The target is a PilZ domain-containing protein from Gammaproteobacteria.

Target sequence: MRQHSRFSFRHISSIQVTNRLNGEPMGYVADLSLGGLRLVAKQPLAVGGCYEMVLHVPGHGERVRQIEAVVICQWSRKDSRRDSFEMGFALDRPSAEFTAMVAEQLPRRRKVY

Starting binder: SREREIEMLKTMRDALEEQVKGKKVDVKKVMKKVEKLAKGNEEAEYLAKRGKRVLSQNKKEQKKQEIEELNKKIKKAEQ

This is the structural model for those sequences.
């Protein structure tokens, strides 16, 4: 039986996120799940706000994949020691590319090698 | 149609701007127009659903965020 997609993603901090509509930086990914993501940024986003993101995911070889997601900010927390914000997001609509990317980032615990 | 998309987006954006200014907005009337313009287009229907959620909430900062996103979409659609 396969485990749930709750396993820790050890290398996800290299995923940078930009706003799809204007290209501005939004931060980097601290955690991923099939239903959303956690972001660390220097600027807060509005809780309840809907954002269109592009995740810049290191791909095979030297390529960086660009994965689009539409998300709603669920919570925001300031880390005053680091002058940063941690924010949680849920997907607002299904994204096959996002789902596939999360599946690829899961720890290797299945057989196929 | 591009013209219908732009009209839909502007209708939602304008209604949200009125709400941020503290004016009363008849959300049911606005959404009747928006849903008519969105009918038959899956992306437009999603955007209408999203706009309805924001119009129905009493959360000013969320309205301001949606206005910003709608303005970007309007600008892109008019290019």
């Amino acid at each position: 039986m396969r485990q749930h997609s709750r396993f820790s993603f050890r290398h996800i901090s290299s995923i940078q996120v930009t706003n799809r509509l204007n290209g501005e930086p939004m931060g980097y990914v601290a955690d991923l799940s099939l239903g959303g993501l956690r972001l660390v940024a220097k600027q807060p986003l509005a809780v309840g706000g809907c954002y269109e993101m592009v995740l810049h995911v290191p791909g095979h070889g030297e390529r960086v994949r660009q994965i689009e997601a539409v998300v709603i900010c669920q919570w925001s927390r300031k880390d005053s020691r680091r002058d940063s914000f941690e924010m949680g997001f849920a997907l607002d609509r299904p994204s096959a590319e996002f789902t596939a990317m999360v599946a690829e980032q899961l720890p290797r615990r299945r057989k196929v090698y | 149609s591009r013209e219908r998309e732009i009209e839909m987006l502007k209708t939602m954006r304008d209604a949200l701007e009125e709400q941020v200014k503290g004016k009363k907005v008849d959300v049911k009337k606005v959404m009747k127009k928006v849903e008519k313009l969105a009918k038959g287009n899956e992306e437009a229907e999603y955007l209408a659903k999203r706009g309805k959620r924001v119009l129905s909430q009493n959360k000013k900062e969320q309205k301001k965020q949606e206005i910003e996103e709608l303005n970007k979409k309007i600008k892109k659609a008019e290019q």

All structures and effects on binding here are computed predictions, best read as informed guesses and not as measurements.

Changing glutamate 69 to tyrosine in the binder is predicted to give looser binding than the starting design. Neither version can be placed reliably on the target, so no contacts explain this fourth-helix result. The starting design remains the current lead.

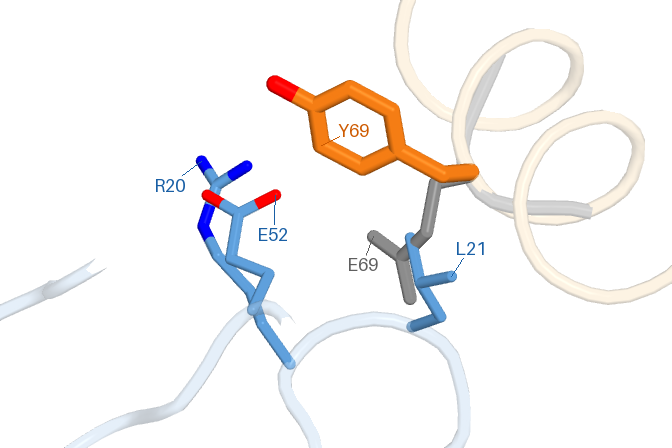
Glutamate 69 (gray) to tyrosine (orange), with the old binder laid onto the new pose and target Arg20, Leu21 and Glu52 in blue. Each close-up shows one of several predicted models, with close polar atoms joined by dashes; the text goes by what most predictions agree on, which may be fewer bonds.

For lysine 72 to arginine, on the same helix, predicted binding is about unchanged. The substitution preserves the positive charge and leaves the binder's placement uncertain, and it is not kept.

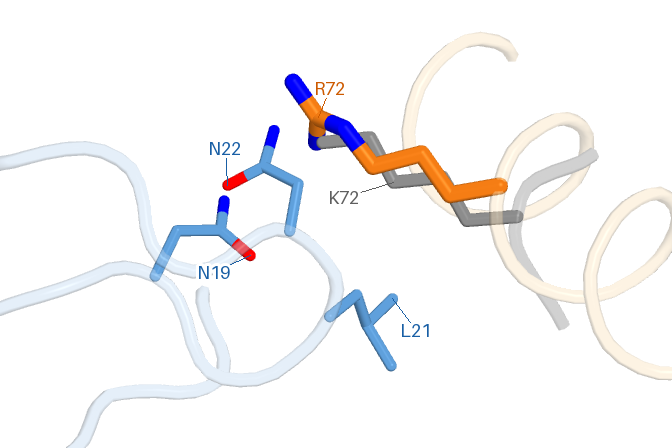
Lysine 72 to arginine, beside target Asn19, Leu21 and Asn22.

After valine 54 is changed to phenylalanine in the third helix, the modelled complex shows greatly improved binding. The binder now takes up a well-defined position, with Phe54 against target Cys50. The larger hydrophobic side chain plausibly reaches a strand surface that valine cannot. This mutant becomes the current lead.

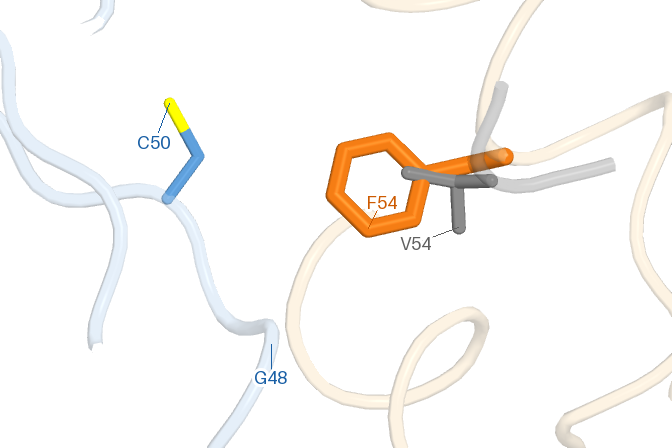
Valine 54 to phenylalanine, with target Gly48 and Cys50.

Switching arginine 53 to glutamine is expected to make binding much looser than in the current lead. Arg53, on the third helix, forms a salt bridge with target Asp92. Neutral glutamine cannot supply that charge pairing, which may be why the mutant has no reliable placement.

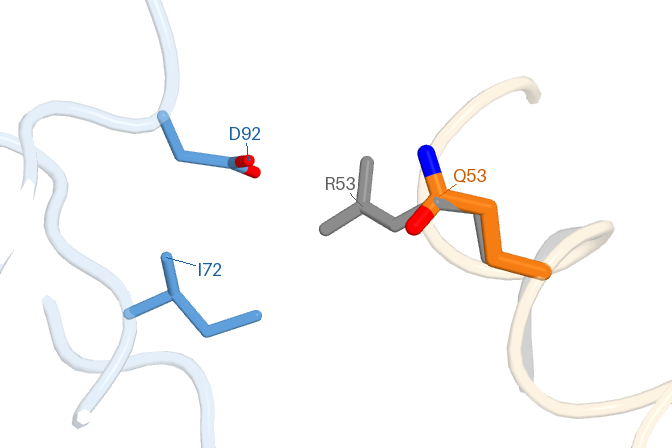
Arginine 53 to glutamine, overlaid on the earlier pose near target Ile72 and Asp92.

With arginine 53 to serine, the prediction is also far weaker binding. Serine is short and uncharged, and the docking again becomes uncertain. Both results suggest that target Asp92 needs a positive partner, so the binder keeps Arg53.

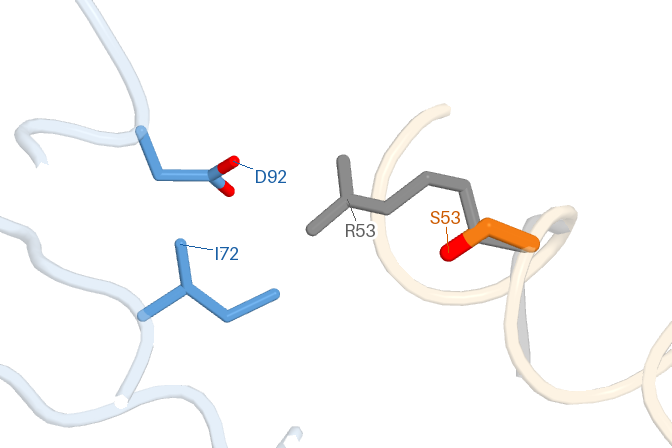
Arginine 53 to serine, overlaid on the earlier pose near target Ile72 and Asp92.

Following the substitution of lysine 73 to tryptophan, computed binding is severely impaired. From the fourth helix, Lys73 rests on target Leu21 and forms a salt bridge with target Glu52, despite the target's positive Arg20 nearby. Tryptophan offers bulk without charge, and no clear binding arrangement emerges.

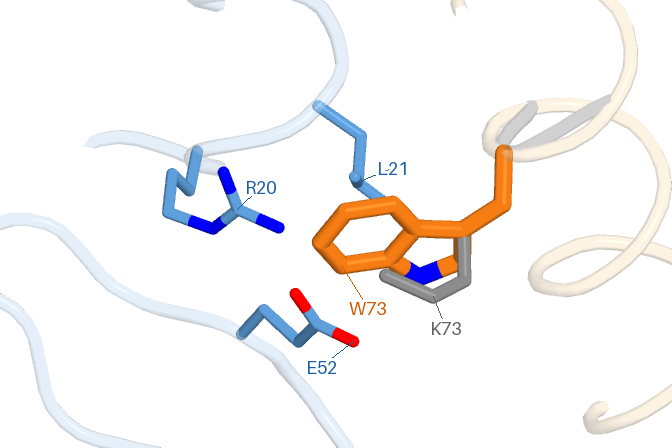
Lysine 73 to tryptophan, superimposed on the earlier pose with target Arg20, Leu21 and Glu52.

Changing lysine 76 to glutamate, near the end of the fourth helix, gives looser predicted binding than the current lead. Lys76 sits close to the like charge of target Arg20, whereas glutamate forms a salt bridge with it. That looks favorable, so the contacts do not explain the loss. Lys76 stays.

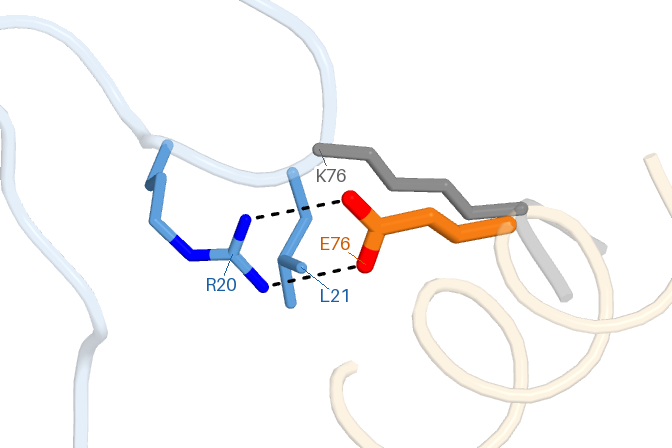
Lysine 76 to glutamate, beside target Arg20 and Leu21.

For tyrosine 46 to asparagine, the forecast is much weaker binding. Tyr46, in the third helix, lies against target Val70 and Arg93 and hydrogen-bonds to target Asp92. Asparagine is probably too short to do both jobs, and the mutant cannot be positioned with confidence.

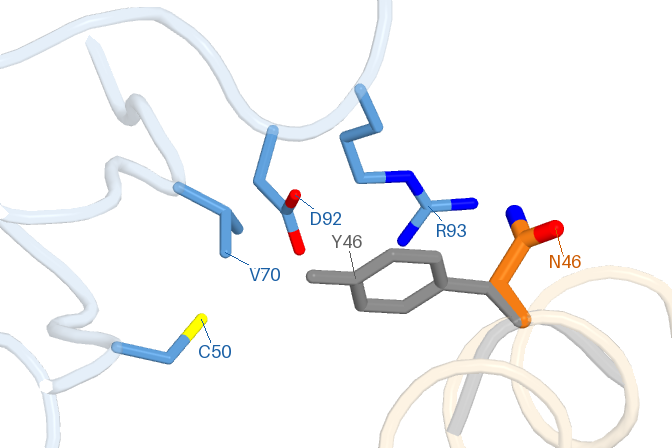
Tyrosine 46 to asparagine, laid onto the earlier pose with target Cys50, Val70, Asp92 and Arg93.

After lysine 73 is changed to glutamine, modelled binding falls sharply, and the placement becomes uncertain. A modest polar side chain thus fares poorly here, as bulky tryptophan does. Their shared inability to form a salt bridge with target Glu52 is a likely cause, and Lys73 is retained.

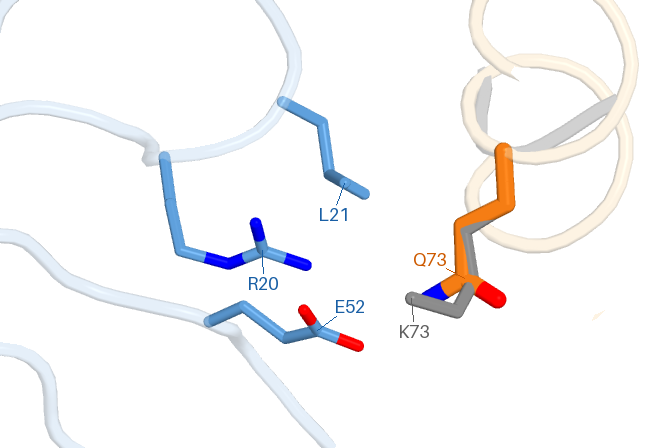
Lysine 73 to glutamine, superimposed on the earlier pose with target Arg20, Leu21 and Glu52.

Changing glutamine 62 to alanine in the fourth helix is predicted to tighten binding over the current lead. Alanine gives up a hydrogen bond to the backbone of target Val47 but stays against target Gly48.

Elsewhere, binder Phe54 gains contact with target Gly49, binder Gln65 hydrogen-bonds to the backbone of target Cys50, and binder Glu69 hydrogen-bonds to target Asn19, while binder Tyr46 loses touch with target Val70. A small side chain may let the helix settle better against these target glycines. This mutant is the new lead, carrying Phe54 and Ala62.

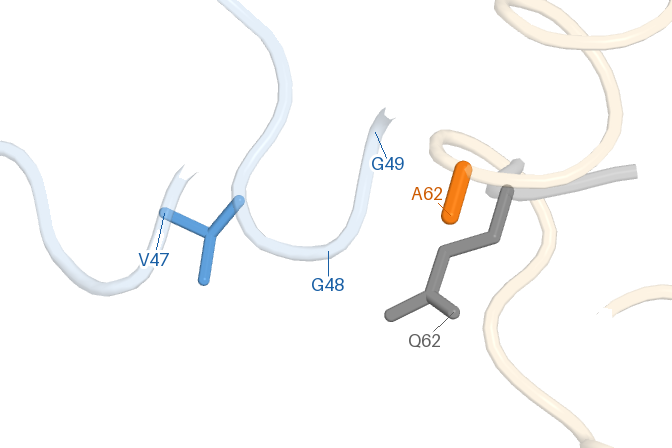
Glutamine 62 to alanine, with target Val47, Gly48 and Gly49.

With glutamate 66 to histidine, binding is expected to be far weaker than in that lead. Glu66, on the fourth helix, only grazes target Cys50, and histidine makes no consistent contact. Binder Gln65 picks up target Ala46, and binder Glu69 is no longer close to target Glu52, but neither shift accounts for such a loss.

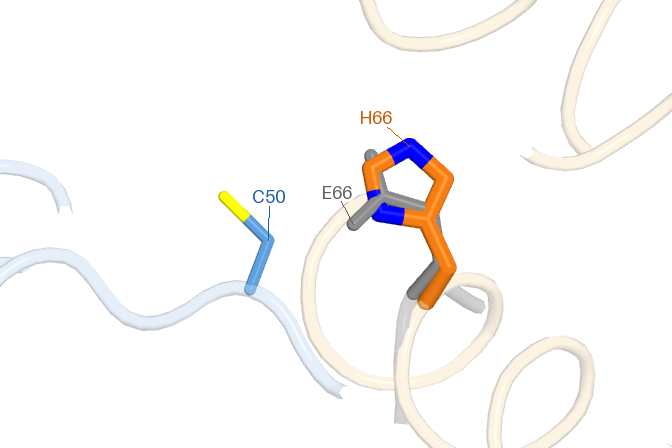
Glutamate 66 to histidine, near target Cys50.

Following glutamate 66 to methionine, the complex again shows heavily impaired binding in the prediction, this time without a dependable pose. The glutamate evidently matters more than its slight contact suggests, perhaps through an effect on the binder's own helices, and it stays.

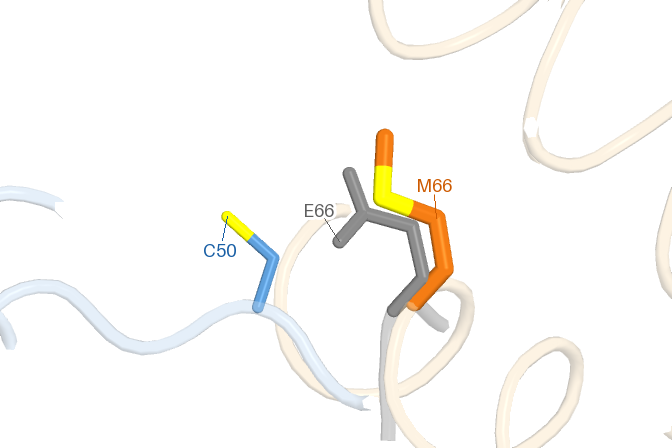
Glutamate 66 to methionine, near target Cys50.

Switching glutamate 69 to lysine produces much looser computed binding than the current lead. Glu69 hydrogen-bonds to target Asn19 but sits near the negative target Glu52. Lysine instead lies against target Leu21, Cys50 and Tyr51 and hydrogen-bonds to the Cys50 backbone.

Meanwhile, binder Gln65 loses its own bond to that backbone and its contact with target Tyr51, and binder Lys72 leaves target Leu21. The long side chain may gain its contacts at its neighbors' expense.

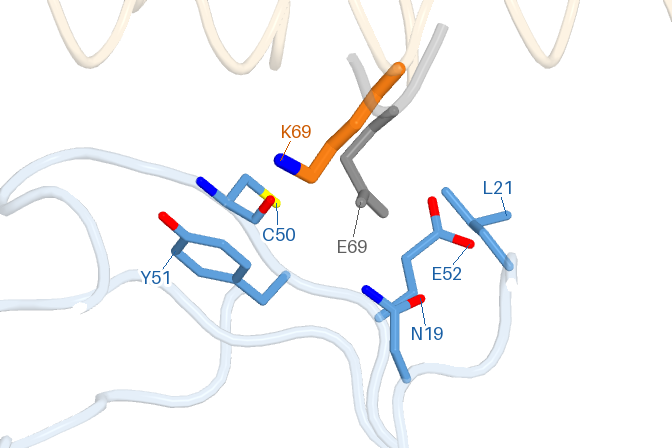
Glutamate 69 to lysine, among target Asn19, Leu21, Cys50, Tyr51 and Glu52.

For glutamine 65 to tryptophan, also in the fourth helix, the prediction is greatly weakened binding. Both residues touch target Gly49 and Tyr51 and hydrogen-bond to the backbone of target Cys50, so the contacts offer no explanation. The large ring may simply be harder to accommodate, and the lead is unchanged.

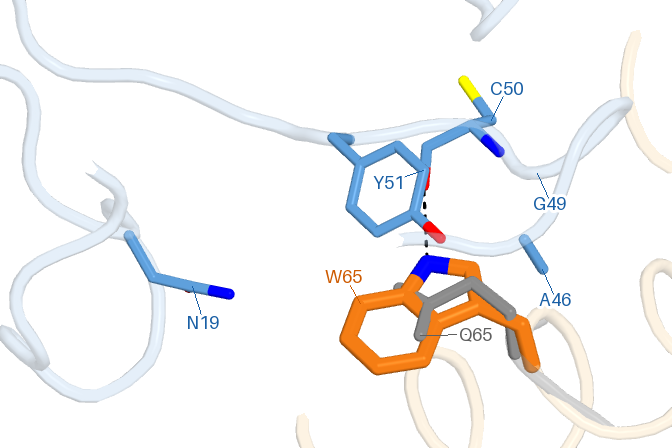
Glutamine 65 to tryptophan, among target Asn19, Ala46, Gly49, Cys50 and Tyr51.

After glutamate 69 is changed to asparagine, the modelled complex shows improved binding. Asn69 trades the hydrogen bond to target Asn19 for one to the backbone of target Cys50, and nestles against target Leu21. Binder Gln65 loses its bond to that backbone, while binder Tyr46 gains packing against target Asp92.

Removing a negative charge near target Glu52 may help, but lysine removes it too. The difference is plausibly size, since compact asparagine leaves the packing of binder Gln65 and Lys72 intact. This substitution is kept.

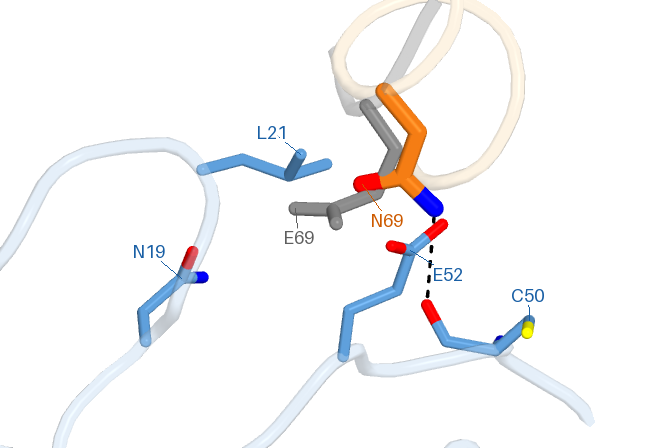
Glutamate 69 to asparagine, with target Asn19, Leu21, Cys50 and Glu52.

Changing arginine 50 to tyrosine is predicted to give far looser binding than the current lead. Arg50 reaches from the third helix to lie against target Cys50 and form a salt bridge with target Glu52. Tyrosine lacks the charge, a likely reason the binder's position becomes uncertain, so Arg50 stays.

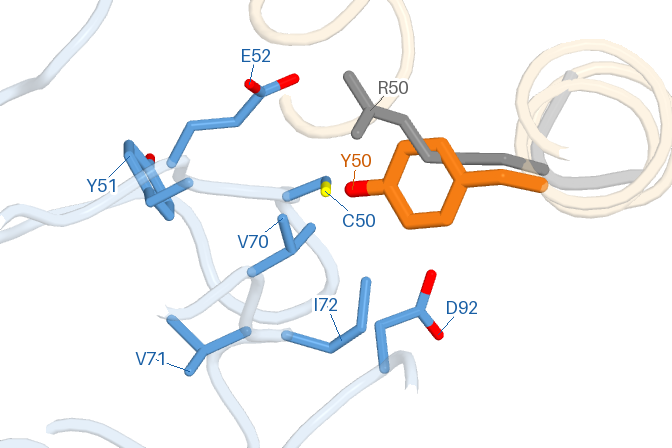
Arginine 50 to tyrosine, overlaid on the earlier pose with target residues including Cys50, Glu52, Val70 and Asp92.

The best design overall combines valine 54 to phenylalanine, glutamine 62 to alanine and glutamate 69 to asparagine. It has a confidently modelled interface and is predicted to bind far better than the starting design.

Final binder: SREREIEMLKTMRDALEEQVKGKKVDVKKVMKKVEKLAKGNEEAEYLAKRGKRFLSQNKKEAKKQEIENLNKKIKKAEQ

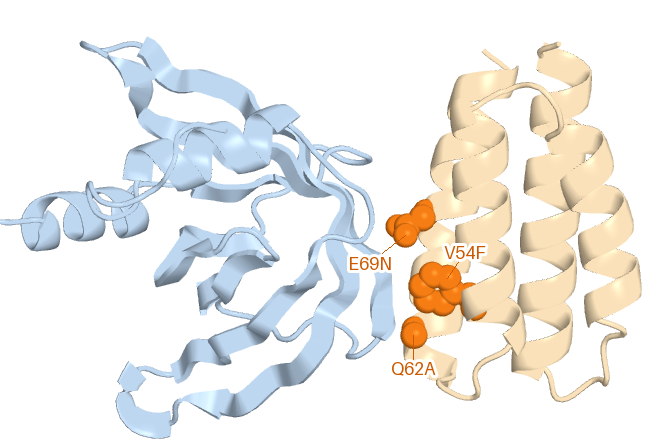
The whole final complex, with the target in pale blue, the binder in pale orange and side chains that differ from the start as orange spheres.

For this target, the predictions favor a pair of helices covering its strand from Gly48 to Glu52 and the nearby loops. At the center, they prefer an aromatic ring at binder position 54 against target Gly49 and Cys50, and a small residue at 62 against target Gly48. Glutamine suits position 65 beside target Tyr51, and a compact, neutral hydrogen-bonding residue suits 69, by target Leu21 and the Cys50 backbone.

Around that center, they favor positive side chains facing the target's acids: binder Arg50 and Lys73 for Glu52, and binder Arg53 for Asp92. Binder Tyr46 adds packing and a hydrogen bond at the Asp92 loop. Binder Glu43 also pairs with target Arg93, though no mutant tests its importance.

The predictions argue against neutralizing those positive residues, shrinking binder Tyr46, or putting large side chains at binder positions 65 and 69. They also favor keeping binder Glu66 and Lys76, whose contacts look dispensable: a new salt bridge or extra packing does not by itself mean tighter predicted binding.